# Swapping side chains on a minibinder

Our target is a bacterial carboxymuconolactone decarboxylase-like domain-containing protein.

Target sequence: MSRIPVLTLDTATPAQVEIFEKTTAKFGKNPLLMSAMTNSPAMMNSYLTLFQNLSEGRFDKKLARKIGLAIGEENGCEYCISLLAAIARLQKLTDEDIELARHGKSTDPKEEALLTFVLLLVRHKGDLTNAEVQAVKDAGWTDEDVSEVFGHLILNFLTNYFWKVARTDIDFPVLRLFDQSKIARGNA

Starting binder: NVDLEDMSPEELMELVEELQERIEKNGLEYMLEHLVLVYNQAESKFGDTDEGKEVLDKIREVAEKIQ

Computed backbone of the complex, before any changes:
Amino acid sequence: MSRIPVLTLDTATPAQVEIFEKTTAKFGKNPLLMSAMTNSPAMMNSYLTLFQNLSEGRFDKKLARKIGLAIGEENGCEYCISLLAAIARLQKLTDEDIELARHGKSTDPKEEALLTFVLLLVRHKGDLTNAEVQAVKDAGWTDEDVSEVFGHLILNFLTNYFWKVARTDIDFPVLRLFDQSKIARGNA
Amino acid sequence: NVDLEDMSPEELMELVEELQERIEKNGLEYMLEHLVLVYNQAESKFGDTDEGKEVLDKIREVAEKIQ
């Protein structure tokens, strides 16, 4: 069972109903994580706004999926990697593209340098060496590109960390983490 | 509201067209998540039928156009 309620319309406050009306189609249902995130209208609206703004940014859709897959795998969000892989397949990423991205790799060396930079940010909490920062620039990523990575970092941390607390069911074809120790730090 | 699990292929196609319109008119790219839900339902229940395959093809077409 989810540790944060998956909302339904019959228990929703007026502000939560407004989110549902904004986000649902005629079938009256959202993805399970999105429904749980709606417990806070302020947080849910912030997520939707950030997602939309970044979709209009520097990184095309395929690269945005790869960034999210790398972050989600590292943070241990099986919901997030399952959803992102499903979107990626609809957007014509191959299974190889998806598996590489989940390891922070790519067939494109310039993309791989960006994914390396992203994973270093996650692992070191932003505390990168001069050489690590220079490496992503040497690969041809501009200051604008590098700056925008932080938007994608936060977008993915928001959903990754929320799911790790909420533990909603996964309503997409399930991918298991390569390293299962990342799913949970242990039981109480 | 009609439960996604109870929708016919025709109803799923209408839903995909609604989602396409909302994405294209309002720039609601996050609705890719809803397209995935519809895709999974159509594939699971109707993936071997001509009508279900039409729904799946439409979803792929819509998802491919989204930047």

Every structure and change in binding here comes from computation, not measurement.

## I66 to A, Q67 to N

We swap I to A at position 66 and Q to N at position 67; the binder is now predicted to bind more readily. In its tail, A66's backbone hydrogen bond moves from target K61 to Q91, while N67 adds hydrogen bonds to target S55 and R65. Perhaps that anchors the tail. This variant becomes the template, our best design so far.

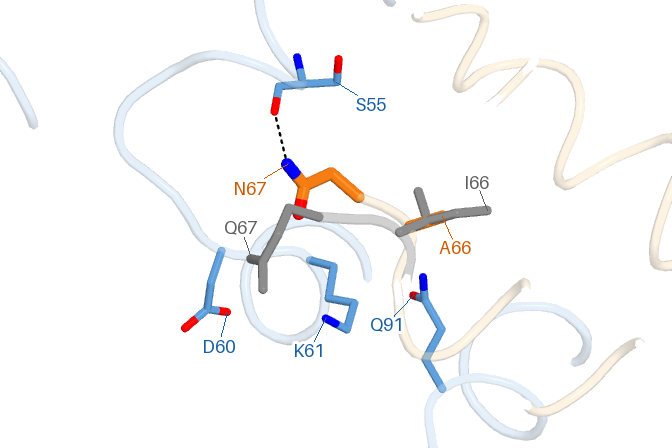
The swaps at 66 and 67 (old side chains gray, new orange) beside target S55, D60, K61 and Q91 (blue). In every panel, a dashed line is a polar contact in that particular model; only those that persist from model to model count as bonds in the text.

## L15 to Y, E18 to K

In this binder, L to Y at position 15 with E to K at position 18 sharply reduces predicted binding. In helix 1, position 15 leaves target F27 for A25, and position 18 loses target K26, possibly because lysine repels lysine. We keep the template.

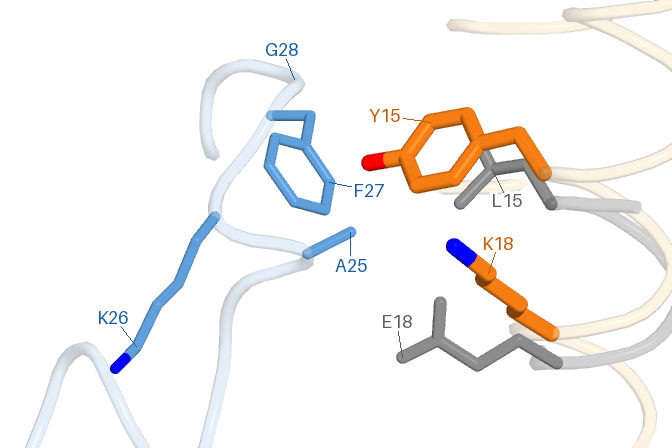
The swaps at 15 and 18 beside target A25, K26 and F27.

## D3 to P, L28 to F, N40 to F, E64 to Q

The variant with D to P at position 3, L to F at 28, N to F at 40 and E to Q at 64 shows better predicted binding. Where N40 only grazes the surface, F40's ring rests against target A86 and P173. Q64 trades a salt bridge with target K92 for a hydrogen bond to target L90's backbone. Binder P3 and F28 make little contact, though we cannot separate the effects. All four carry forward.

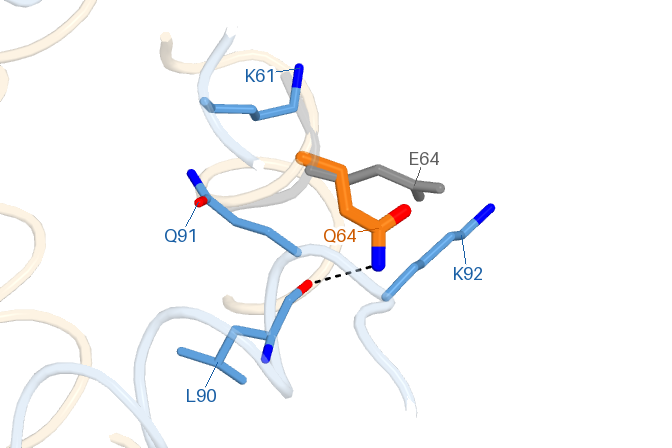
E to Q at position 64 beside target K61, L90, Q91 and K92.

## L4 to I, E33 to K

Grafting L to I at position 4 and E to K at position 33 onto the template greatly loosens its predicted grip. No reliable placement emerges, so we only have the old contacts: L4 touches target F27, while E33 touches target M34 and L83 and hydrogen-bonds to target Y47. A positive charge may fit poorly there.

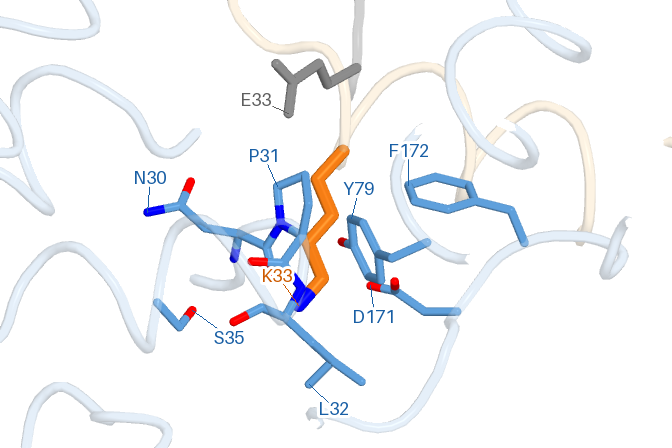
E to K at position 33, overlaid on the template's pose, near target P31, D171 and F172.

## E33 to Y, A66 to D

The variant with E to Y at position 33 and A to D at position 66 is one to drop: predicted binding is far worse. Y33 hydrogen-bonds to target D171 instead of Y47, and D66 loses target K61. The binder shifts, perhaps to accommodate the bulky ring.

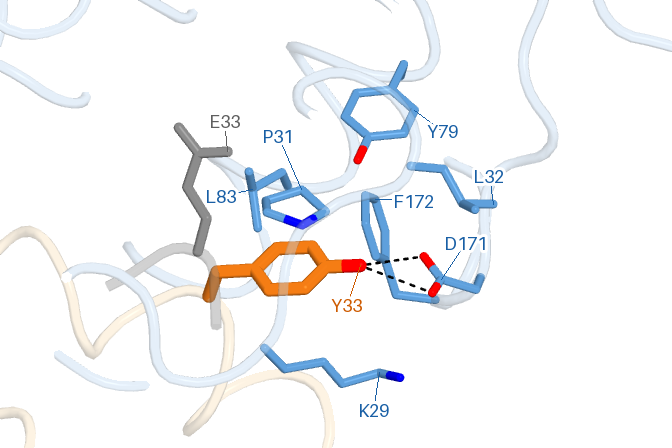
E to Y at position 33 beside target P31, L83, D171 and F172.

## L4 to Y, F40 to Y

With L to Y at position 4 and F to Y at position 40 in place, predicted binding is weaker than the template's. Position 4 moves from target F27 to K29, and Y40 keeps target P173 but loses A86. The added hydroxyl may suit that nonpolar patch less well.

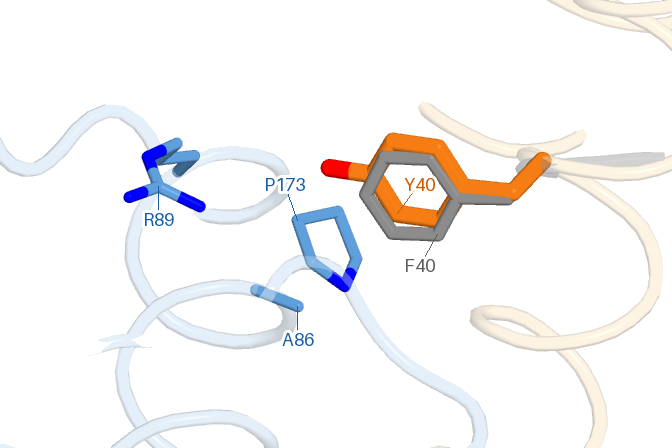
F to Y at position 40 beside target A86, R89 and P173.

## L19 to N, V36 to Y

We swap L to N at position 19 and V to Y at position 36; the binder is now expected to bind far less readily, and its placement is uncertain. In the template, L19 brushes target A25, while V36 nestles among target L83, A86, I87 and F172. Tyrosine is probably too large for that pocket.

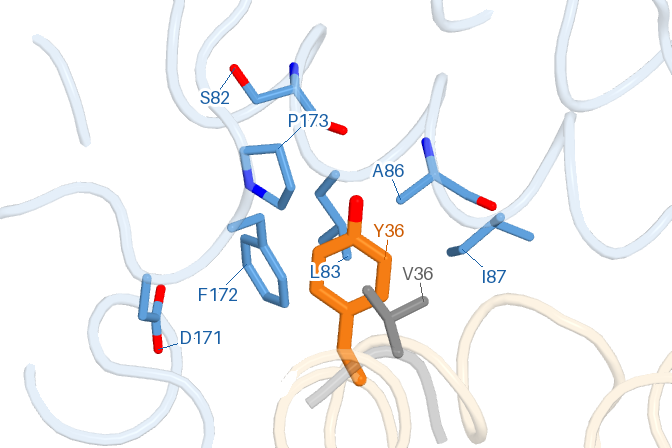
V to Y at position 36, overlaid on the template's pose, among target L83, A86, I87 and F172.

## E18 to V, G27 to L, V36 to M, L37 to M

Here, combining E to V at position 18, G to L at 27, V to M at 36 and L to M at 37 greatly reduces modelled binding. The new contacts are unresolved. Valine cannot reproduce E18's hydrogen bond to target K26's backbone, and flexible methionines may fit around target F172 less neatly than branched V36 and L37.

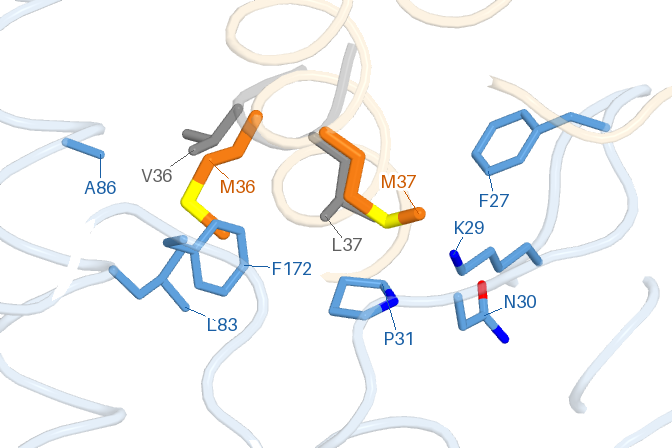
The swaps at 36 and 37, overlaid on the template's pose, near target P31, L83 and F172.

## R22 to L, M31 to L

The variant with R to L at position 22 and M to L at position 31 shows poorer predicted binding. R22 hydrogen-bonds to the target backbone at K22 and T24; leucine's side chain cannot, and meets target I19 instead. Position 31 moves from target T23 to F20. Helix 1 may have lost a polar anchor.

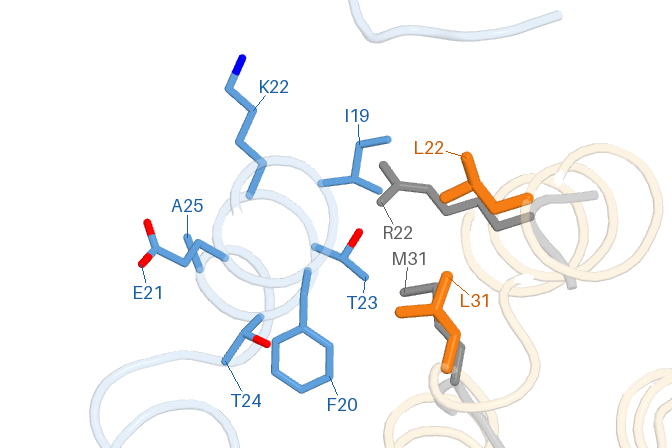
The swaps at 22 and 31 beside target I19, F20, K22, T23 and T24.

## L15 to A, E33 to Q

Grafting L to A at position 15 and E to Q at position 33 onto the template improves its predicted grip. Position 15 moves from target F27 to K26, and binder V38 now meets that F27. Q33 loses target M34 but retains target L83 and the Y47 hydrogen bond; a neutral amide may be easier to bury than a charge. Both swaps join the template.

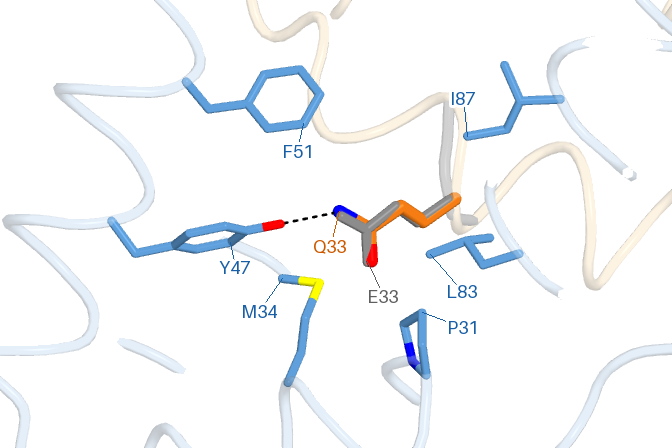
E to Q at position 33 beside target M34, Y47 and L83.

## E29 to R, V38 to E

The variant with E to R at position 29 and V to E at position 38 gets dropped: computed binding is far worse, with no dependable pose. In the template, E29 lies against target F51 and S55, and V38 against target F27. Glutamate is probably a poor partner for F27's ring.

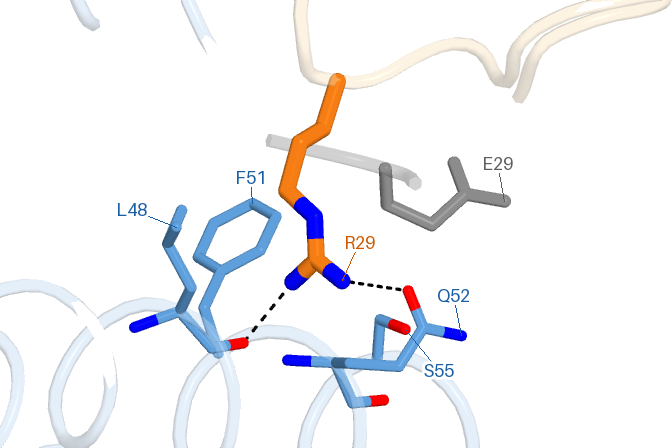
E to R at position 29, overlaid on the template's pose, near target F51 and S55.

## L4 to G, E5 to Q, L32 to I, A66 to Q

With L to G at position 4, E to Q at 5, L to I at 32 and A to Q at 66, predicted binding is weaker than the template's. I32 retains target I87, but G4, Q5 and Q66 lose touch with target F27, K29 and K61, respectively. Both ends of the binder seem less secure.

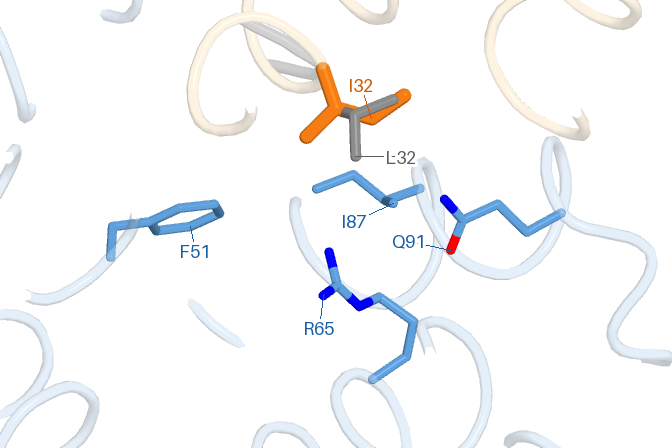
L to I at position 32 beside target F51 and I87.

## F28 to W, L32 to N

We swap F to W at position 28 and L to N at position 32; the binder is now predicted to bind less readily. W28 loses a glancing contact with target Q52. N32 still reaches target I87, but a polar amide likely suits that greasy neighbour less than leucine does.

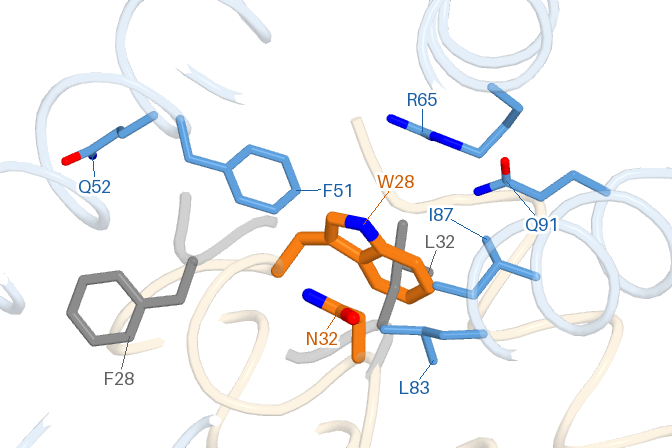
The swaps at 28 and 32 beside target Q52 and I87.

## L19 to P, E29 to N, V36 to E, R60 to V

In this binder, combining L to P at position 19, E to N at 29, V to E at 36 and R to V at 60 sharply reduces predicted binding. Without a trustworthy pose, we can only infer why. Proline may disrupt helix 1 beside target A25, and E36 would bring charge into the target's hydrophobic pocket.

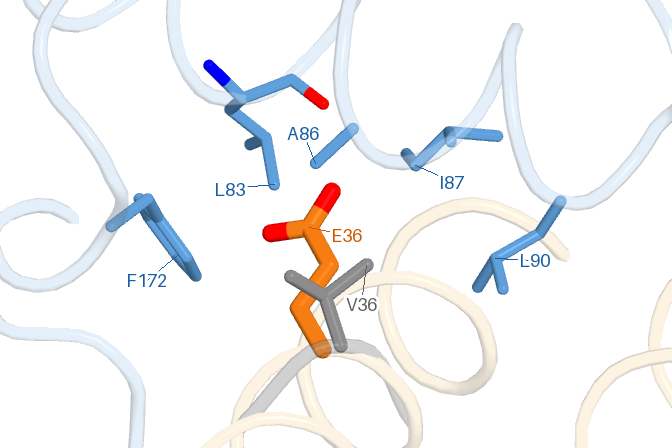
V to E at position 36, overlaid on the template's pose, among target L83, A86, I87 and F172.

## L4 to E, R22 to L

The variant with L to E at position 4 and R to L at position 22 shows much poorer predicted binding. E4 leaves target F27 and only skims target G28. L22 touches target T23 but again forfeits arginine's hydrogen bonds. A new salt bridge from binder E18 to target K26 apparently cannot compensate.

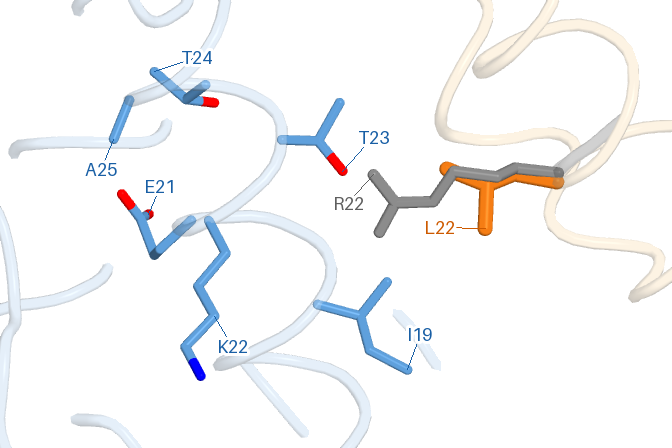
R to L at position 22 beside target K22, T23 and T24.

## Y39 to Q, F40 to I, A63 to I, Q64 to M

Grafting on Y to Q at position 39, F to I at 40, A to I at 63 and Q to M at 64 greatly loosens the template's predicted grip, leaving its placement unclear. Beforehand, Y39, A63 and Q64 surround target L90, and F40 covers target A86 and P173. Removing rings while enlarging position 63 may spoil that fit.

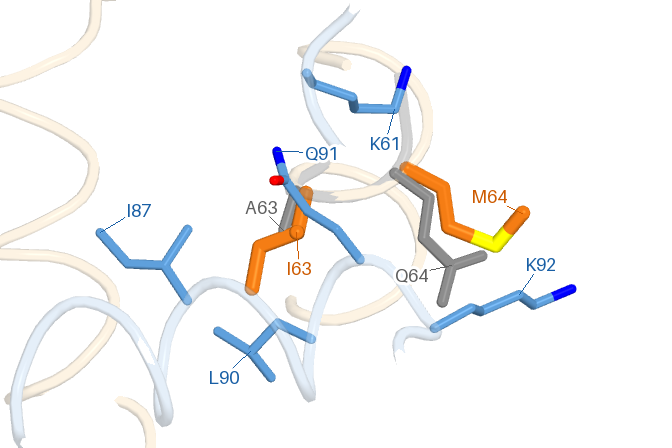
The swaps at 63 and 64, overlaid on the template's pose, near target L90, Q91 and K92.

## L37 to T, N67 to L

The variant with L to T at position 37 and N to L at position 67 is another to drop, with far worse predicted binding. Smaller, more polar T37 leaves target P31, D171 and F172 for F27. L67 settles against target K61, K62 and Q91, which apparently cannot offset that loss.

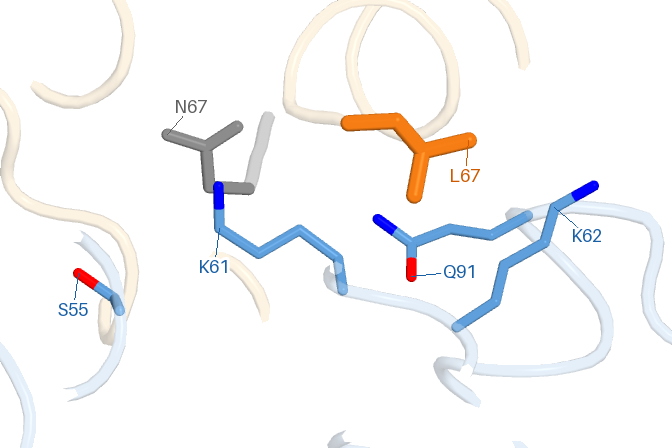
N to L at position 67 beside target K61, K62 and Q91.

## What this target wants

The best design is the template completed by the swaps at positions 15 and 33, predicted to bind far better than our starting binder.

Final sequence: NVPLEDMSPEELMEAVEELQERIEKNGFEYMLQHLVLVYFQAESKFGDTDEGKEVLDKIREVAQKAN

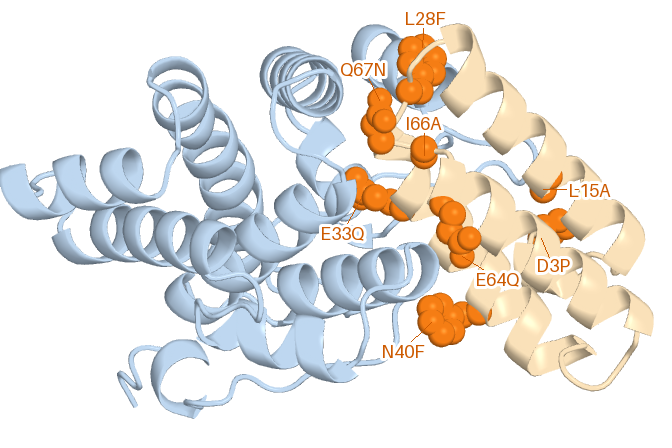
The final complex, with the target pale blue, the binder pale orange and changed side chains as orange spheres.

The predictions favor a hydrophobic face on binder helix 2: L32 against target I87, compact V36 and L37 around target F172, and F40 against target A86 and P173. Within that face, they favor neutral Q33 hydrogen-bonding to target Y47.

Around it, they favor nonpolar L4 and V38 on target F27, R22 and Q64 hydrogen-bonding to the target backbone, and small A66 near target K61. They discourage bulk or charge at binder position 36, lysine or tyrosine at 33, polar residues at 32, 37 and 38, and losing L4 or R22. Because every variant combines swaps, each single-position preference remains an inference.